Scientist: How does a nanobody cover an exposed hydrophobic patch while satisfying the charges and backbone groups around it? That is the problem posed by this ricin-type beta-trefoil lectin protein from Pseudomonadota.

The target sequence: MEFVAGKKYKIVNRDSKRVLADSGGKLIVYDGPDQPDQYWFVLDFGAQGYRLMNAVHLGAVIADSGGNPIAYQGPDQPDQYWNIYLDGDGYILRCRPSGDALADVNGLRVSPASGGVQSNQHWLFV

The starting nanobody, numbered sequentially rather than by an antibody scheme: QVQLQESGGGLVQAGGSLRLSCAASGSLTDSDIVGWYRQAPGKQREFVAISAEDRTNYAGSVKGRFTISRDNAKNTVYLQMNSLEPEDTAVYYCNVHKGSSNYWGQGTQVTVSA

Here is the predicted structure of the unmutated complex.
Amino acid sequence: MEFVAGKKYKIVNRDSKRVLADSGGKLIVYDGPDQPDQYWFVLDFGAQGYRLMNAVHLGAVIADSGGNPIAYQGPDQPDQYWNIYLDGDGYILRCRPSGDALADVNGLRVSPASGGVQSNQHWLFV
Amino acid sequence: QVQLQESGGGLVQAGGSLRLSCAASGSLTDSDIVGWYRQAPGKQREFVAISAEDRTNYAGSVKGRFTISRDNAKNTVYLQMNSLEPEDTAVYYCNVHKGSSNYWGQGTQVTVSA
């Protein structure tokens, strides 16, 4: 799938069906009503990978803070870049420095995938 | 391929103002995401301002002083910088995300003297 810069995507965990949201500066997975903070631009930075920018909180991008995914607005850091690829019918989001993947493990995590991706590390872009 | 060319940088006294321009060689539309970033010597590039659809946002350090705008008819992005401080000294880069592509300008130097 080719991501288009101007398109906004909901990012839905394939297992939990919870939606990635920037709720007032806090990155969460959410199973309630549709809200504007649940939409993300997927921005291609070529060899660096992708950044995921919140469509309401412009400038805030998903970053891996030591296994804790956050919505971050600040200096450009490697942990803000993601390899995004299709595995079956779901996308894997691996943080560039660690290779760990975004997951919903009863809450949002960036967790190891070196031995293979887990079911809860699959996301749908809608 | 889109080329971006920044202009309007220079030396200015603290408290002064500058307006940066970024001319795009291709069409800019409302679906394009445009922004300004800056990099001071020895520091990492950082977000300054961004415009997507009818929304804008700014880094906390420049909010209230800087304004991003664009004129799609002229294929140009602007950054109005008021109340400049020495900490604003950096090379300023224009950025455009268009479709599946990402474009950067060559940068323009802004130097704010005390």

Colleague: Every structure here, like every gain, loss or tie, is computed rather than measured.

Scientist: Binder S31 in CDR1 and A59 in CDR2 only graze target G6 and Q73, respectively. Does S31T/A59T weaken or strengthen binding?

Colleague: It strengthens predicted binding and becomes the incumbent, the design to build on. Both threonines remain peripheral, while binder E53 gains target F41 and binder I33 loses target M53. These contacts offer no clear explanation.

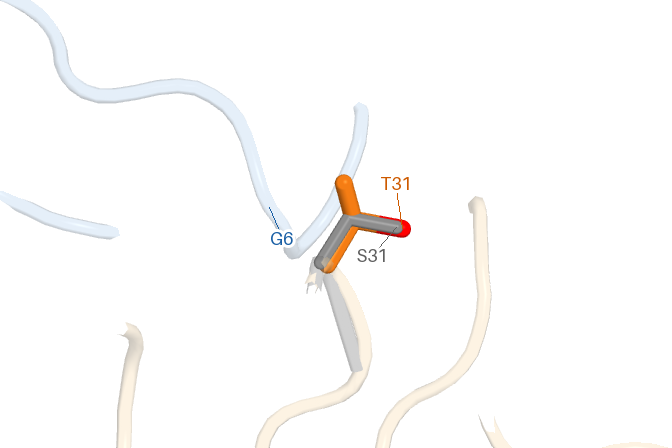
S31T near target G6, with the old side chain gray, the new orange and the target blue. These views use one predicted model apiece and draw its polar contacts as dashes; some don't hold up in repeat predictions, and the text doesn't count them.

Scientist: Binder N57 and G99 hydrogen-bond to the backbone of target L58 and A5, and binder S100 to target E2. Is N57Y/G99R/S100M bad news?

Colleague: Yes, very bad news for predicted binding. No reliable pose emerges; perhaps the larger side chains disrupt those bonds.

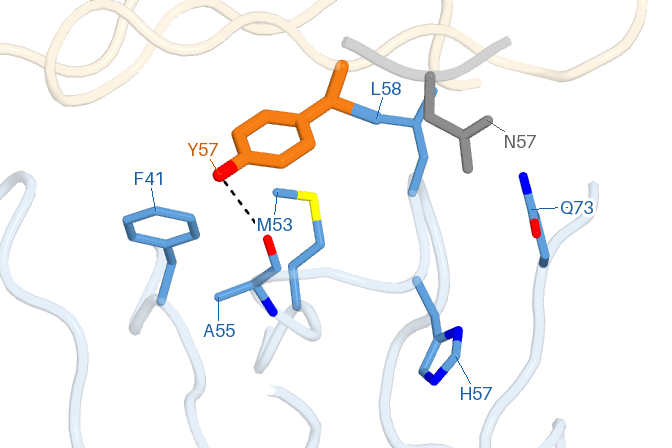
N57Y near target M53, L58 and Q73.

Scientist: N57D/S100R/N102S revisits two of those positions and replaces N102, which rests against target F45. Does this mutant enhance binding?

Colleague: No, modelled binding is essentially unaltered. D57 loses the bond to target L58, but R100 and S102 bond to the backbone of target M1 and D44, possibly compensating.

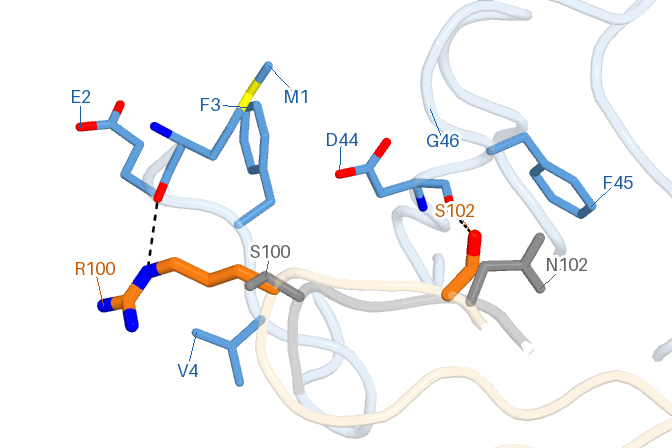
S100R/N102S near target M1, D44 and F45.

Scientist: Binder I50 lies against target M53 and L58, while binder G99 and S100 hold target A5 and E2. Is I50V/G99T/S100T tolerated without loss of affinity?

Colleague: No, predicted affinity falls sharply. V50 and T99 keep their partners, while T100 loses its hydrogen bond. Looser packing at 50 or backbone strain at 99 may contribute.

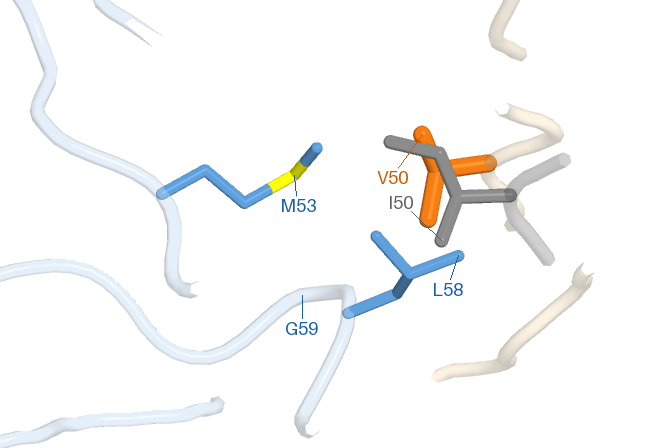
I50V near target M53, L58 and G59.

Scientist: Binder R55 leans on target V56 and L58, and binder T59 skims target Q73. Is R55F/T59I a gain or a loss?

Colleague: A large predicted loss. F55 keeps both partners and I59 gives up only a marginal contact, leaving the drop unexplained.

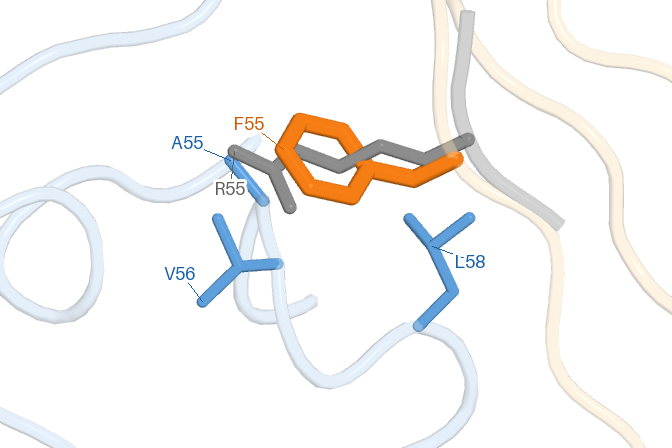
R55F near target A55, V56 and L58.

Scientist: Binder T56 and K98 just brush target L58 and A5. Does T56H/K98H give better affinity than the incumbent has?

Colleague: No, computed affinity is about equal. H56 stays marginal and H98 has no lasting partner, so probably little is at stake.

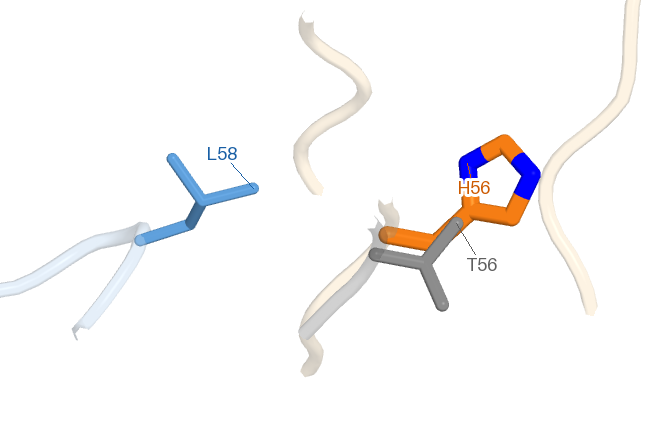
T56H near target L58.

Scientist: S100R/N102S changes the contacts with target E2 and F45, this time keeping binder N57. Does it weaken or strengthen binding?

Colleague: Neither; the prediction is steady. R100 forms a salt bridge with target E2, and S102 bonds to target D44's backbone. The similar result with N57D included suggests that replacement costs little.

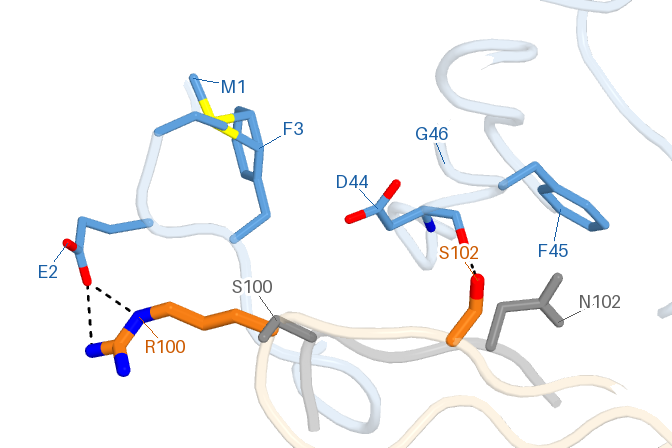
S100R/N102S near target E2, D44 and F45.

Scientist: Binder A52 nestles against target F41 and L58. Is A52L/Y58L/S100L, which also replaces the residues bonded to target Q73 and E2, bad news?

Colleague: Yes, predicted binding is far weaker, with no dependable pose. Leucine may not fit alanine's space, though the other replacements could be responsible.

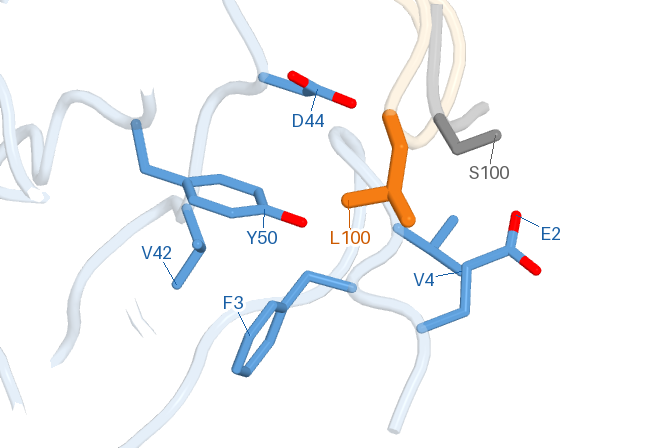
S100L laid onto the earlier design's pose, near target E2, F3 and V4.

Scientist: T56F/K98Y/N102M replaces two fringe residues and the asparagine on target F45. Does it enhance binding?

Colleague: No, it reduces modelled binding. Neither ring finds a new partner, and M102 stays on target F45. Binder E53 loses its packing against target K8 and F41, which may account for the decline.

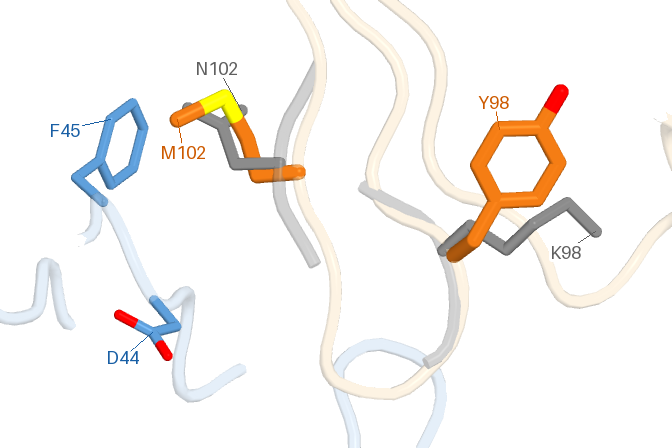
N102M and K98Y with target D44 and F45.

Scientist: Is S100A/N102W, again opposite target E2 and F45, tolerated without loss of affinity?

Colleague: No, expected affinity drops steeply. W102 spreads over target D44, F45 and G46, while A100 loses the bond to target E2. Broader contact need not mean better fit, but the cause is unclear.

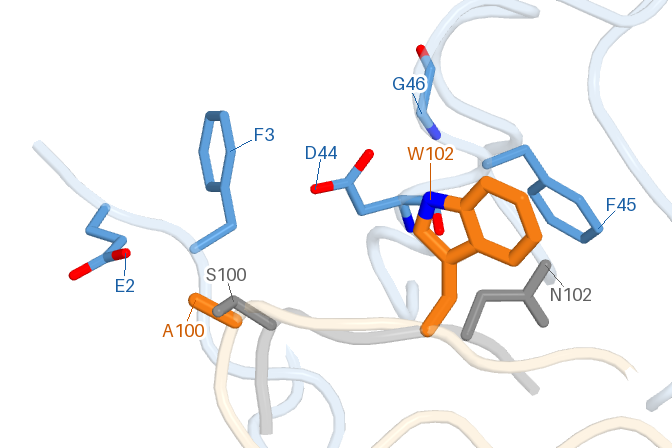
N102W and S100A near target E2, D44 and F45.

Scientist: Binder E53 touches target F41 and forms a salt bridge with target K8; binder S100 bonds to target E2. Is E53L/S100T a gain or a loss?

Colleague: The prediction is a wash. Both positions keep their packing without the salt bridge or hydrogen bond, suggesting that neither polar link is essential, perhaps because water competes for them.

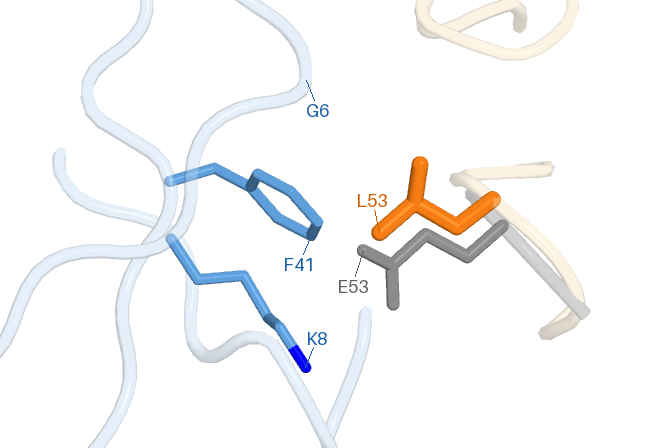
E53L near target G6, K8 and F41.

Scientist: I50T/K98I/G99A replaces the isoleucine on target M53 and L58, plus both residues beside target A5. Does it beat the incumbent's affinity?

Colleague: No, computed affinity is much poorer, and the pose is uncertain. A hydroxyl plausibly suits that hydrophobic patch badly, and losing glycine may also hurt.

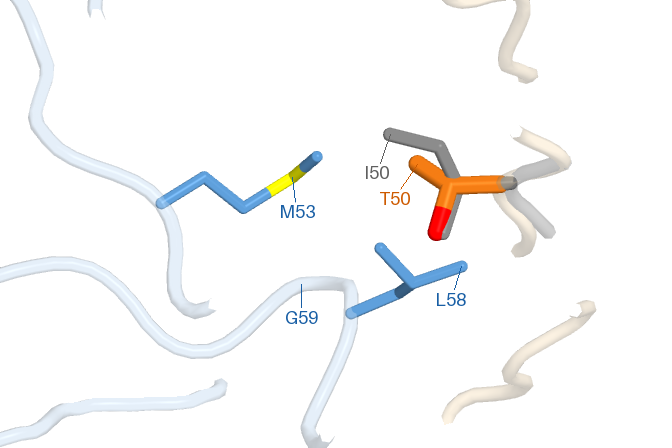
I50T near target M53, L58 and G59.

Scientist: R55N/S100R/N102S takes the earlier pair and also replaces the arginine on target V56 and L58. Does it weaken or strengthen binding?

Colleague: Neither, as modelled. R100 and S102 again engage target E2 and D44, while N55 scarcely reaches target A55 and L58. The packing of R55 therefore seems dispensable here.

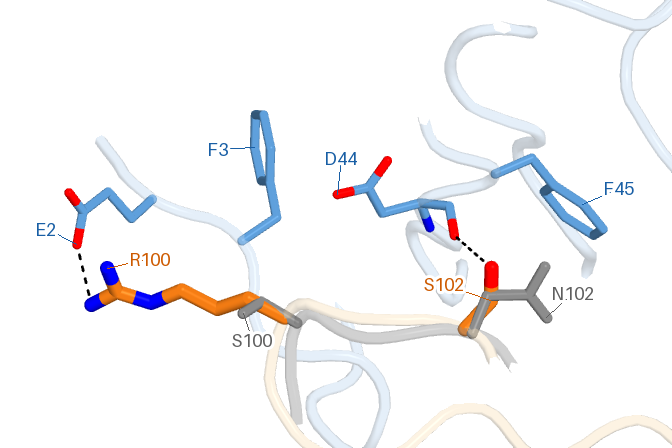
S100R/N102S near target E2, D44 and F45.

Scientist: Binder T31 grazes target G6. Is T31G/R55I/G99H, which also replaces that arginine and the glycine bonded to target A5, bad news?

Colleague: Yes, predicted binding weakens. The new residues keep the same partners, but binder E53 loses its packing on target K8 and F41, perhaps reflecting shifted loops.

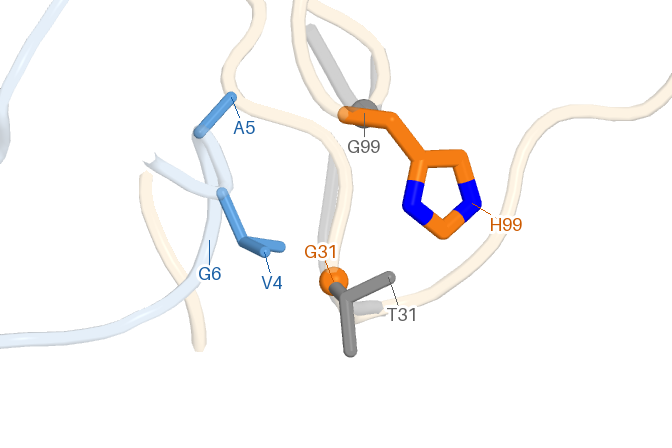
G99H and T31G near target V4, A5 and G6.

Scientist: Binder I33 sits on target F41, while binder T56 and T59 skim target L58 and Q73. Does I33V/T56I/T59Y enhance binding?

Colleague: Yes, it enhances predicted binding and becomes the incumbent. V33 touches target F41 and L43, Y59 rests on target G74, and I56 stays peripheral. Valine may seat better, and glycine leaves backbone exposed for a ring to cover, but no replacement earns the credit alone.

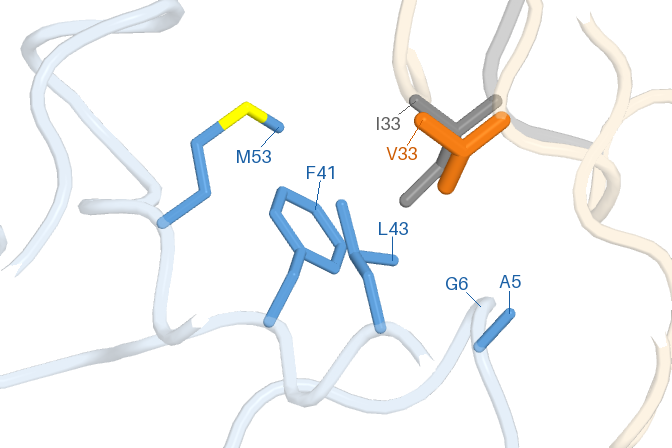
I33V near target F41, L43 and M53.

Scientist: R55K/Y59Q/G99Q replaces that tyrosine on target G74, the arginine on target V56 and L58, and the glycine at target A5. Is it tolerated?

Colleague: No, much of the predicted affinity is lost. K55 keeps only target L58, Q59 disengages, and Q99 retains the backbone bond. Losing the ring or glycine's flexibility could matter.

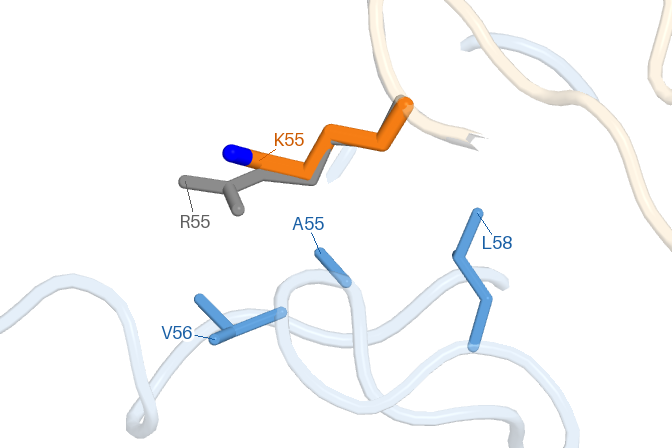
R55K near target A55, V56 and L58.

Scientist: V33L/Y59M/G99R replaces the same tyrosine and glycine, plus the valine on target F41 and L43. Is it a gain or a loss?

Colleague: A large computed loss. L33 and R99 keep their partners, but M59 only brushes target Q73, and binder E53 loses its packing. Added bulk may unseat the loops.

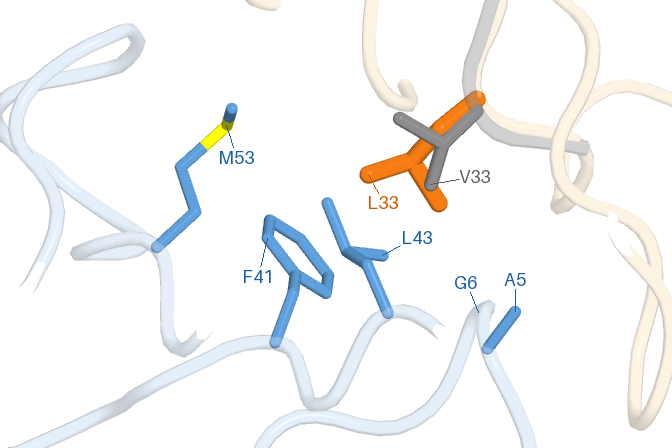
V33L near target F41, L43 and M53.

Scientist: Which design comes out best?

Colleague: The incumbent carrying S31T/I33V/T56I/A59Y, predicted to bind far better than the start.

Its sequence: QVQLQESGGGLVQAGGSLRLSCAASGSLTDTDVVGWYRQAPGKQREFVAISAEDRINYYGSVKGRFTISRDNAKNTVYLQMNSLEPEDTAVYYCNVHKGSSNYWGQGTQVTVSA

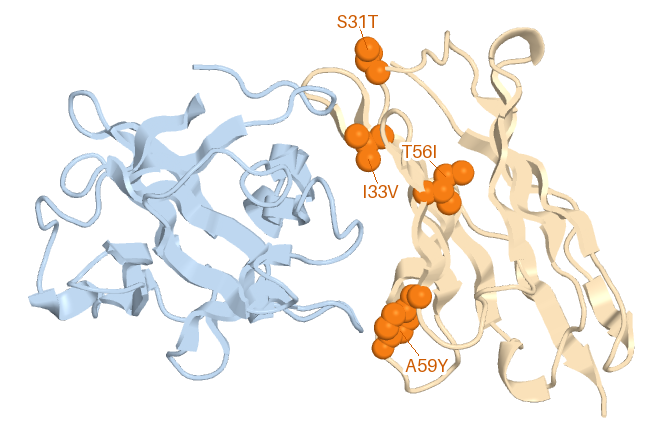
The final complex, with the target pale blue, the binder pale orange and side chains that differ from the start as orange spheres.

Scientist: What does this target want from a binder?

Colleague: The predictions favor compact hydrophobic residues, binder V33, I50 and A52, over target F41, L43, M53 and L58, with binder Y59 on target G74. Binder H97, N102 and W104 cover target F45, and framework R45 pairs with target D76. Binder positions 53, 55, 57 and 100 accept some changes, so their polar links or edge contacts look negotiable.

They also favor glycine at binder 99: every mutant replacing it fares worse, even when the backbone bond to target A5 survives. They caution against shrinking binder I50 or enlarging A52 or N102, though all these warnings come from combined replacements.